# Editing an antibody Fv against a C39 peptidase domain

An isoleucine lay at the heart of the site, on a strand of the target where its nonpolar side chain met both a leucine and a phenylalanine of the antibody. The target was a cysteine peptidase family C39 domain-containing protein from Pseudomonadota, possibly a single domain of a larger chain. All structures here were computed, and every verdict on binding was a prediction from a modelled interface, never a measurement.

Target sequence: MSVEDLAAATSKGKPAIVAMKLDRGGHAVVVDGITVRNGKIVVAIRDPALGRQYFTPIDEFKSKFMGQAIITSPKKS

Starting Fv: VH: QVQLVQSGAEVKKPGSSVKVSCKASGGTFSDLAFSWVRQAPGQGLEWMGGILPINGTANYAQKFQGRVTITADESTSTAYMELSSLRSEDTAVYYCARSNRRGEELFLFYWGRGTLVTVSS VL: DIQMTQSPSTLSASVGDRVTITCRASEGVLLFLAWYQQKPGKAPKLLIYKIDNLQSGVPSRFSGSRSGTEFTLTISSLQPDDFATYYCQQVYKQPFTFGGGTKVEIK

This is the structural model for those sequences.
């Protein structure tokens, strides 16, 4: 999955579970979307394992994104 | 309601400078981005640069780097664009444009009417 | 710089026609794509931001979409007020480049 596809999916209120690089392996976080803060493009991230929310600059995100994502569904059906 | 009022048309000689003003009314001045976009006669739109007034950070297209200065004066709610070393190719309508709100400050929601700058010998 | 290749450069159409204008980015721009309308002697007007969000006051016959790095502006049923020049712009990476424009003319 490309970052382009990830951006499009999350823009419609569908958070994505993504794999990110760490020094010793992958780490799963939730991407809530891509937005702008102080004129800079950032990725809104929740890390449920650490109970944290933060914003990552887009270039840093691209360097750490492993290309694997699960698009969640916000609807109950 | 956001309004952008630009300074009047100017006729300039090659080698001189021009400073175009853009006075904003309505909305919050300091935390929304301003951009300058020009359009030569019969041509398309060209982004020149922009500024986020709250921190004074200006950014320029490489083509204009060294010739353009973009500033903002919060006390008068006015943004400025100064273009130096003018050439006949700089004859264009110069637009100021402004974003709407945080999270969308890169998009150009509001536009001034444009300022015609004519560079002729 | 990100190149925005817009096509066609000129399009002749009649009132009621479905009009499609395309804009291809030379690299990914995520959501940071807008469409503007410009009439002669007037400033550009924002139609669509973030690919497919209509600006306030823009008629619902305008829509935007994305397929990869290709973006489409669609006018479902052309009206007399829609004869104008249309520009795309990416605002992902500076310089925030515009497409070359598409002039929509009466047939």
């Amino acid at each position: 999955m490309s970052v382009e596809d990830l951006a499009a999916a999350t823009s419609k209120g569908k958070p994505a579970i993504v794999a990110m690089k760490l020094d010793r392996g992958g780490h799963a976080v939730v991407v809530d979307g891509i937005t702008v803060r102080n004129g800079k493009i950032v990725v809104a991230i929740r890390d449920p394992a650490l109970g944290r929310q933060y914003f990552t600059p887009i270039d840093e995100f691209k360097s750490k994104f492993m290309g694997q994502a699960i698009i969640t569904s916000p609807k109950k059906s | 309601q956001v309004q952008l009022v630009q300074s009047g048309a100017e006729v300039k000689k090659p080698g001189s400078s021009v400073k175009v003003s853009c006075k904003a009314s309505g909305g919050t001045f300091s935390d929304l981005a301003f951009s300058w976009v020009r359009q030569a006669p019969g041509q398309g739109l060209e982004w020149m640069g922009g500024i986020l007034p709250i921190n004074g950070t200006a950014n320029y297209a490489q083509k204009f780097q060294g010739r353009v200065t973009i500033t903002a004066d919060e006390s008068t709610s006015t943004a400025y664009m100064e273009l130096s070393s003018l050439r006949s190719e700089d004859t264009a309508v110069y637009y100021c444009a402004r974003s709407n709100r945080r999270g969308e400050e890169l998009f150009l929601f509001y536009w001034g009417r444009g300022t015609l700058v004519t560079v002729s010998s | 710089d990100i190149q925005m290749t817009q096509s066609p450069s000129t399009l002749s159409a009649s009132v009621g026609d479905r009009v499609t204008i395309t804009c291809r980015a030379s690299e990914g721009v995520l959501l940071f794509l807008a469409w503007y309308q410009q009439k002669p002697g007037k400033a550009p007007k924002l139609l669509i931001y973030k690919i497919d969000n209509l600006q306030s006051g823009v008629p619902s016959r305008f829509s935007g979409s994305r397929s990869g790095t290709e973006f489409t502006l669609t006018i479902s049923s052309l009206q007399p007020d829609d004869f104008a020049t249309y520009y795309c712009q990416q605002v992902y990476k500076q310089p925030f480049t515009f497409g070359g424009g598409t002039k929509v003319e009466i047939k």

HC and LC mark the binder's heavy and light chains, each numbered sequentially rather than by an antibody convention. Residues without these labels belong to the target.

In the starting model, LC Leu30 lay against Val3, Glu4, Ile34 and Ile58, with LC Leu31 beside Ala7 and Ala8. LC Phe32 covered Ile34, Val36 and Ile41, and LC Tyr92 reached Ile41 and Lys62. HC Leu52, HC Glu105 and HC Leu106 met the stretch from Val36 to Ile41. Salt bridges joined LC Asp52 to Lys12 and LC Arg66 to Asp5.

Each round applied an edit to the best design so far, called the parent sequence, and was judged against it.

## Round 1: LC L31Y

Under LC L31Y, predicted affinity for the target went down. LC Leu31, in CDR-L1, had rested on the helical residues Ala7 and Ala8. Tyrosine kept Ala7, traded Ala8 for Ser11 and hydrogen bonded to the backbone of Ile34. A polar group must shed water to form such a bond, and here the exchange may have cost more than it returned. The leucine stayed.

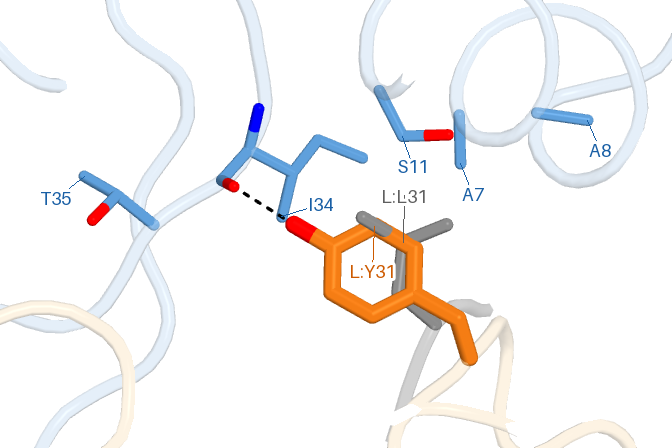
LC L31Y near Ala7, Ala8, Ser11 and Ile34, with the old side chain gray, the new one orange and target residues blue. Only one of the repeated predictions is pictured each time, with dashes for its possible hydrogen bonds; the text counts only contacts that most of the models share.

## Round 2: HC E105V

For HC E105V, the predicted call was greatly reduced binding. HC Glu105, in CDR-H3, had leaned on Val36 and hydrogen bonded to the backbone of Gly39. With valine, the complex could not be modelled reliably. Valine is shorter and has no side-chain hydrogen bond acceptor, so the loop probably lost a tether to the target. The edit was dropped.

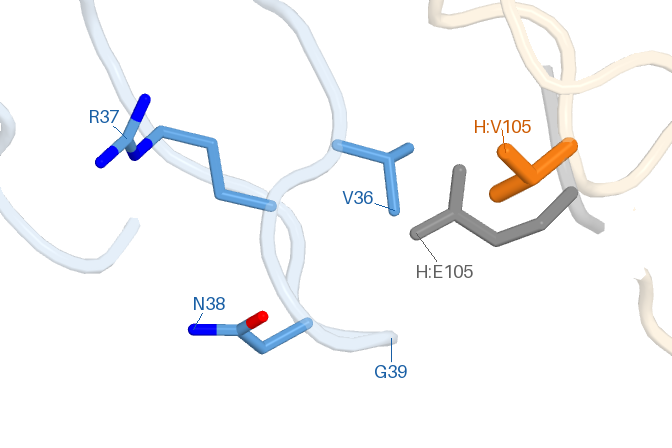
HC E105V beside target Val36, Arg37, Asn38 and Gly39.

## Round 3: LC L30N

When LC L30N was tried, binding fell steeply, per the model. LC Leu30, in CDR-L1, had nestled among Val3, Glu4, Ile34 and Ile58, and its backbone had hydrogen bonded to Glu4. The asparagine variant found no convincing placement. Asparagine resembles leucine in shape but ends in a polar amide, which suggested that this largely hydrophobic patch needed matching chemistry as well as fit. The parent sequence stood.

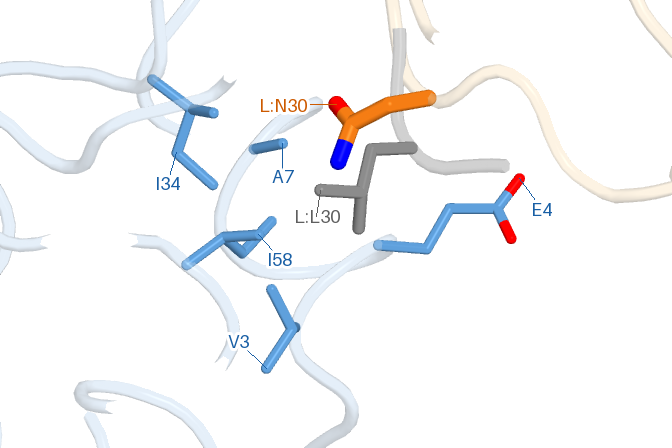
LC L30N among target Val3, Glu4, Ala7, Ile34 and Ile58.

## Round 4: LC L30K

Due to LC L30K, the predicted interaction was severely undermined. The leucine's contacts with Val3, Glu4, Ile34 and Ile58 gave way to an uncertain binding geometry. Although lysine has a long hydrocarbon stem, its charged tip would be expensive to bury among these nonpolar side chains, and nearby Glu4 apparently offered no rescue. The edit was set aside.

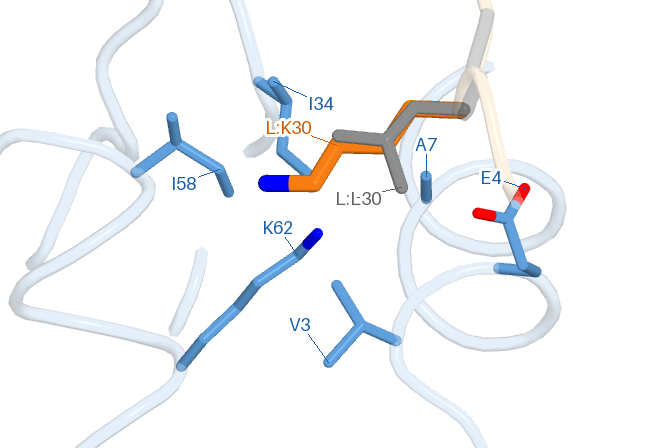
LC L30K laid onto the earlier design's pose, near Val3, Glu4, Ile34, Ile58 and Lys62.

## Round 5: LC V29Y

The next edit modelled was LC V29Y, and it appeared to impair binding greatly. LC Val29 had only grazed Glu4, and the tyrosine variant gave no dependable complex. So faint a contact could hardly explain the loss. This CDR-L1 position often points inward to support the loop, so a bulky ring may have displaced the neighbours that did meet the target. Valine was kept.

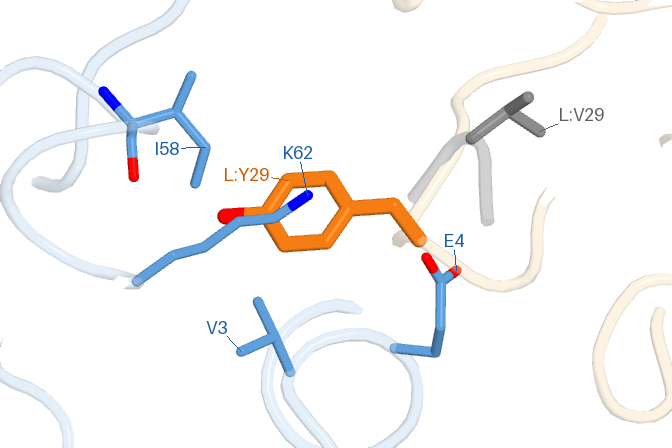
LC V29Y laid onto the earlier design's pose, near Val3, Glu4, Ile58 and Lys62.

## Round 6: HC G103I

HC G103I left the binder's predicted hold looser than that of the parent sequence. HC Gly103, in CDR-H3, had just brushed Thr35 and Val36, whereas isoleucine made no lasting contact. Glycine permits backbone angles that a beta-branched residue resists, so the edit may have reshaped the loop while adding no packing. It was not carried forward.

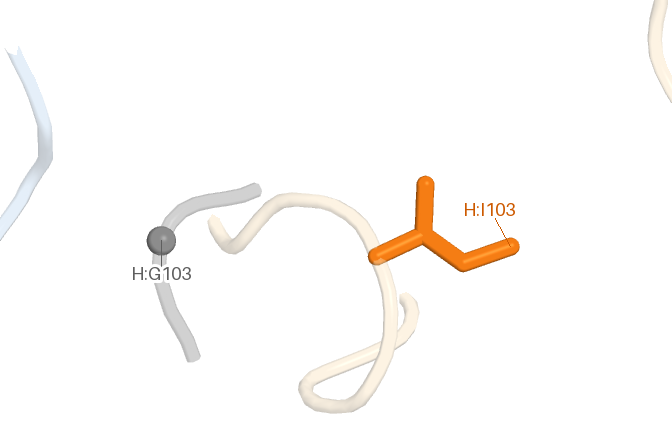
HC G103I with the old binder laid onto the new pose and no target residue close enough to be drawn.

## Round 7: LC L30D

Under LC L30D, predicted affinity went down. Aspartate put a carboxylate where leucine had met Val3, Ile34 and Ile58, close to the like charge of Glu4, and no trustworthy arrangement emerged. The penalty was milder than with asparagine or lysine, a difference the contacts did not explain. Still, all of these edits pointed to a patch unsuited to polar side chains, and leucine remained.

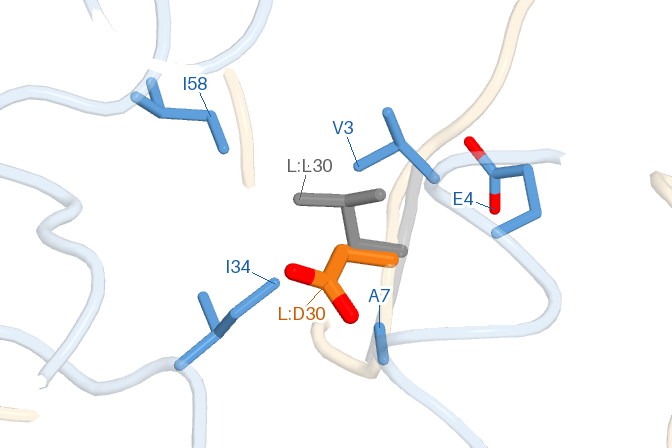
LC L30D laid onto the earlier design's pose, near Val3, Glu4, Ala7, Ile34 and Ile58.

## Round 8: LC Y92W

The prediction for LC Y92W was a large reduction in binding. LC Tyr92, in CDR-L3, had both pressed against Ile41 and hydrogen bonded to Lys62. The tryptophan variant could not be placed with confidence. Its indole is broader and lacks the hydroxyl that can accept a bond from lysine, so both shape and chemistry may have suffered. The edit was discarded.

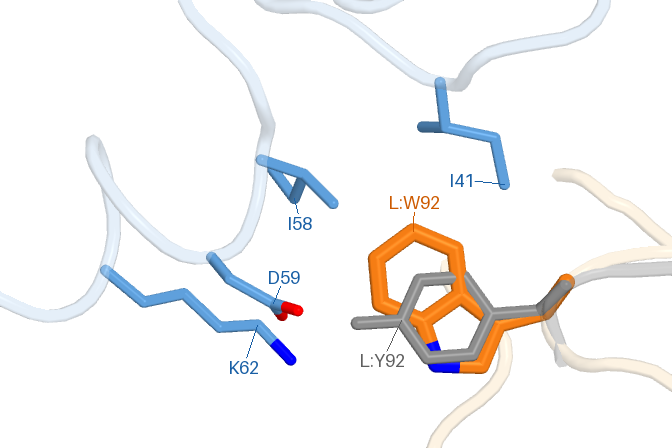
LC Y92W beside target Ile41, Ile58, Asp59 and Lys62.

## Round 9: LC L31N

With LC L31N, binding dropped, per the model. The leucine's packing against Ala7 and Ala8 disappeared, and asparagine established nothing stable in its place. Alanine presents only a methyl group, so an amide probably had little reason to leave the solvent for this face of the helix. The parent sequence was retained.

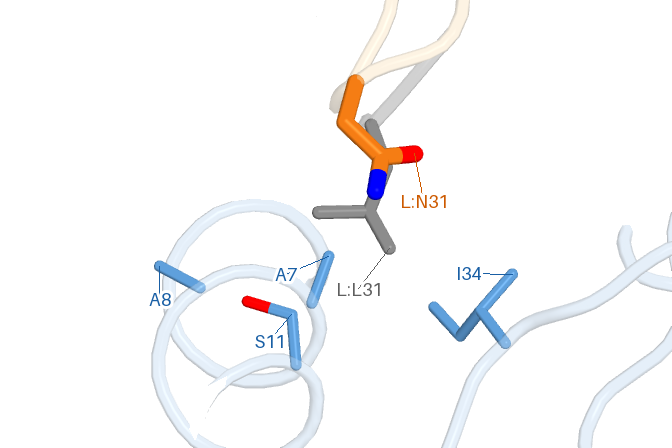
LC L31N near target Ala7, Ala8, Ser11 and Ile34.

## Round 10: HC P53V

Due to HC P53V, the predicted interaction was reinforced. Neither proline nor valine at this CDR-H2 position touched the target consistently, so direct contacts did not account for the gain. Removing proline's ring frees the backbone, which might have helped adjacent HC Leu52 settle against Asn38, though this was only a conjecture. The variant became the parent sequence.

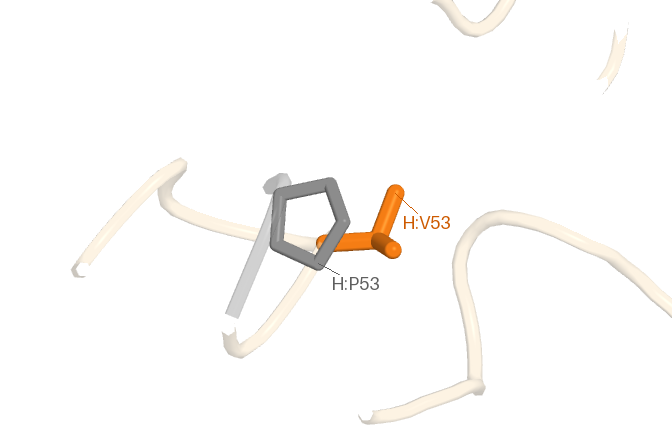
HC P53V, with no target residue close enough to be drawn.

## Round 11: HC R101K

Modelled on the new parent sequence, HC R101K appeared to leave binding essentially unaffected. Neither side chain at this CDR-H3 position engaged the target in a sustained way. The edit preserved a long, positively charged residue, which plausibly made it easy to tolerate. With nothing gained, arginine stayed.

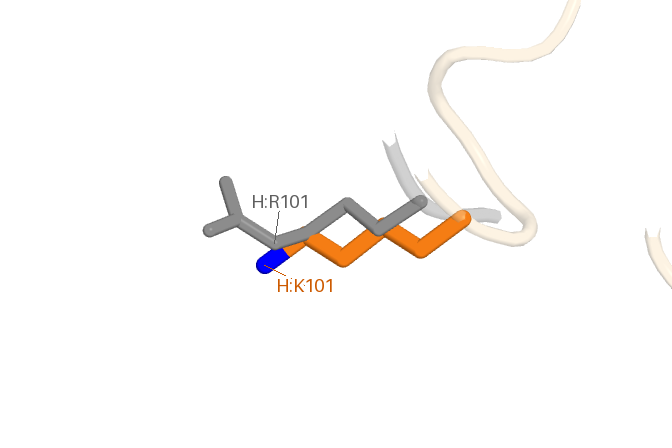
HC R101K, with no target residue near enough to be shown.

## Round 12: LC L31F

LC L31F left the predicted hold on the target about as it was. In the current parent sequence, LC Leu31 lay against Ala7 and Ser11. Phenylalanine kept both and reached Ile34, while LC Leu30 picked up Ala7, yet the wider contact brought no clear benefit.

The position seemed to accept nonpolar side chains of different sizes. Tyrosine's poorer showing might therefore have come from its hydroxyl rather than its ring, although it had been tested on an earlier parent. Leucine was kept.

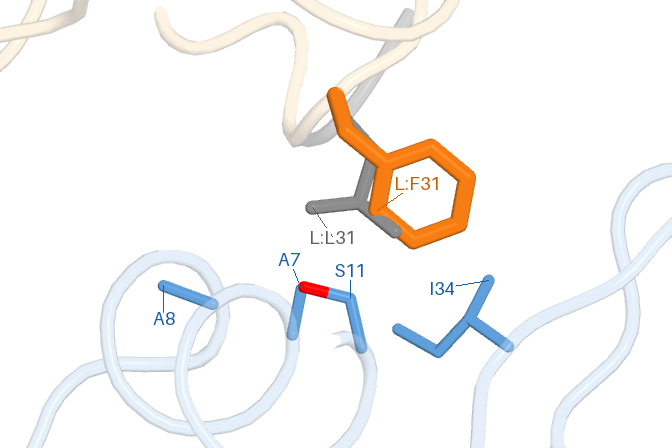
LC L31F beside target Ala7, Ala8, Ser11 and Ile34.

## Round 13: LC L30W

Under LC L30W, predicted affinity went down sharply. Tryptophan retained the leucine's contacts with Val3, Ile34 and Ile58, lost Glu4, and spread onto Ala7, Phe61 and Lys62. Across the interface, HC Glu105 lost the hydrogen bond it made to the backbone of Asn38 in the parent sequence. The large ring may have wedged the Fv out of position, implying a size limit even for hydrophobic residues. The edit was rejected.

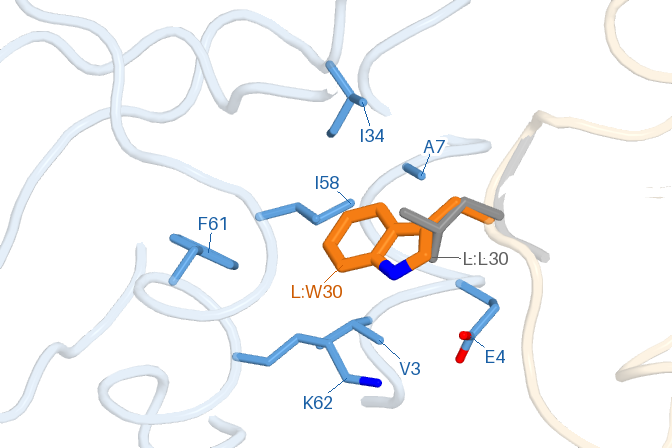
LC L30W among target Val3, Glu4, Ala7, Ile34, Ile58, Phe61 and Lys62.

## Round 14: LC Y92F

For LC Y92F, the predicted call was reduced binding. The ring still lay on Ile41, but the hydrogen bond to Lys62 was gone, and a new contact between LC Leu30 and Ala7 did not compensate. Because phenylalanine differs from tyrosine only by the hydroxyl, this was the cleanest evidence that the polar link contributed. Tyrosine remained.

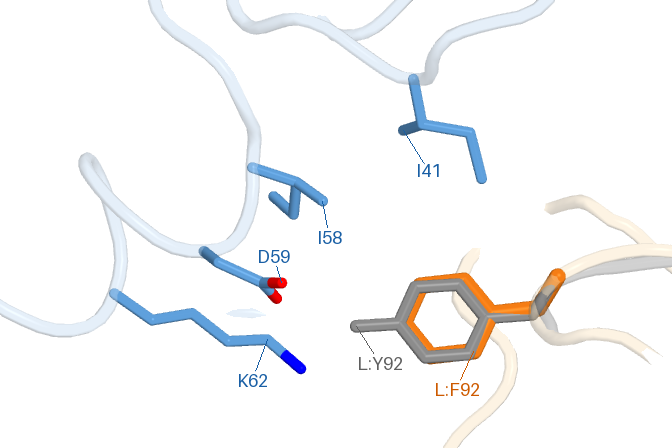
LC Y92F near target Ile41, Ile58, Asp59 and Lys62.

## Round 15: LC Y92W

LC Y92W was tried on the parent sequence carrying HC P53V, and binding dropped heavily, per the model. As in round 8, the tyrosine's contacts with Ile41 and Lys62 gave way to an unresolved complex. Losing the hydroxyl alone had cost less, so the indole's bulk probably added a penalty of its own. The edit was again discarded.

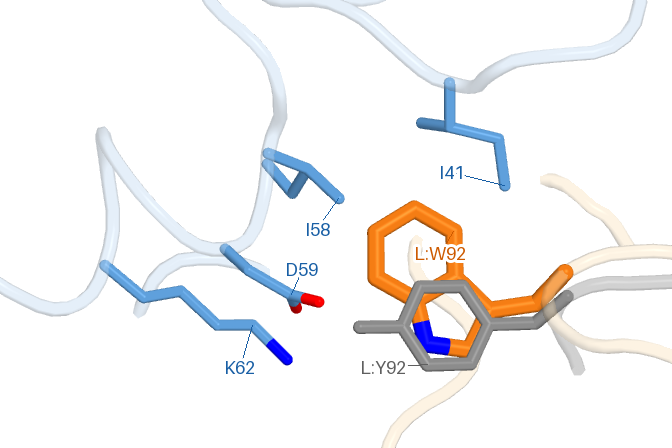
LC Y92W with target Ile41, Ile58, Asp59 and Lys62.

## Round 16: HC L108M

Due to HC L108M, the interaction was predicted to strengthen. This CDR-H3 position had no persistent target contact as either leucine or methionine, leaving the gain unexplained by the interface. Methionine's flexible, unbranched chain may have packed better within the Fv and steadied the loop bearing HC Glu105 and HC Leu106. The edit joined HC P53V in the parent sequence.

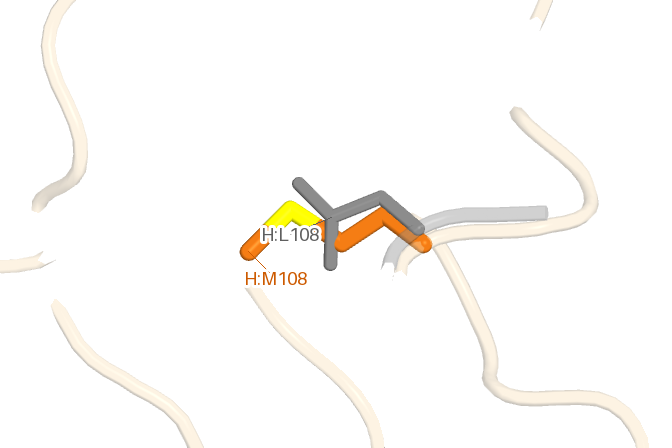
HC L108M, with no target residue within drawing distance.

## Round 17: LC L30I

When LC L30I was modelled, it appeared to leave binding about the same. Isoleucine kept Val3, Ile34 and Ile58 but released Glu4, and LC Leu31 slipped off Ser11. An aliphatic residue of leucine's size thus seemed sufficient, with the hydrophobic contacts mattering more than those that were lost. The parent sequence was unchanged.

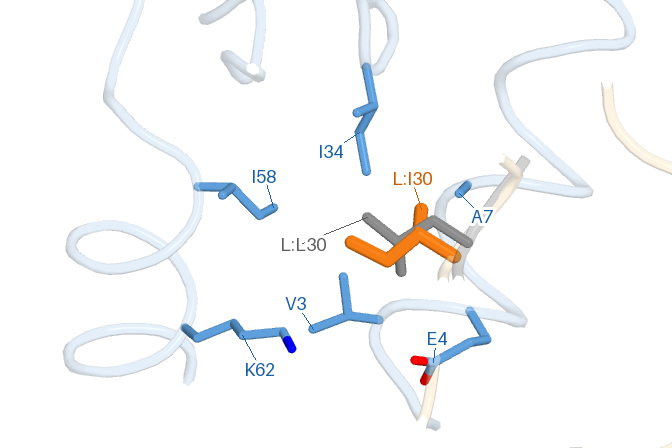
LC L30I among target Val3, Glu4, Ala7, Ile34, Ile58 and Lys62.

## The resulting design

The best design carried HC P53V/L108M and was predicted to bind far better than the starting Fv, with moderate confidence in its modelled interface. Both edits lay outside the set of residues in regular contact with the target.

Final Fv: VH: QVQLVQSGAEVKKPGSSVKVSCKASGGTFSDLAFSWVRQAPGQGLEWMGGILVINGTANYAQKFQGRVTITADESTSTAYMELSSLRSEDTAVYYCARSNRRGEELFMFYWGRGTLVTVSS VL: DIQMTQSPSTLSASVGDRVTITCRASEGVLLFLAWYQQKPGKAPKLLIYKIDNLQSGVPSRFSGSRSGTEFTLTISSLQPDDFATYYCQQVYKQPFTFGGGTKVEIK

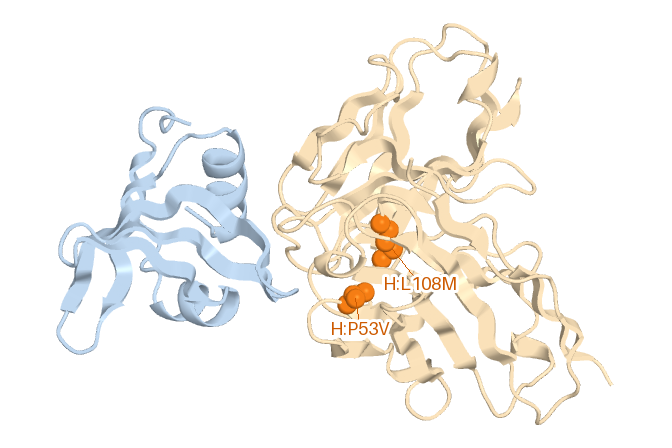
The final complex, with the target pale blue, the binder pale orange and side chains that differ from the start as orange spheres.

## What the predictions favored at this site

The models favored a medium-sized aliphatic residue, leucine or isoleucine, at LC position 30, against Val3, Ile34 and Ile58. LC position 31 suited a nonpolar leucine or phenylalanine along Ala7 and Ser11. LC position 92 called for tyrosine, with its ring on Ile41 and its hydroxyl at Lys62. At HC position 105, glutamate was preferred to valine, and in the final model it hydrogen bonded to the backbones of Asn38 and Gly39.

LC Phe32 and HC Leu106 covered the hydrophobic strand surface, HC Leu52 met Asn38, and LC Asp52 and LC Arg66 paired with Lys12 and Asp5. These residues were never edited, so their importance was inferred from the structure alone.

The predictions disfavored polar side chains at LC positions 30 and 31, tryptophan at LC positions 30 and 92, and added bulk at LC Val29 or HC Gly103. They favored keeping the contacting side chains and refining the heavy-chain loops around them, with valine at HC position 53 and methionine at HC position 108.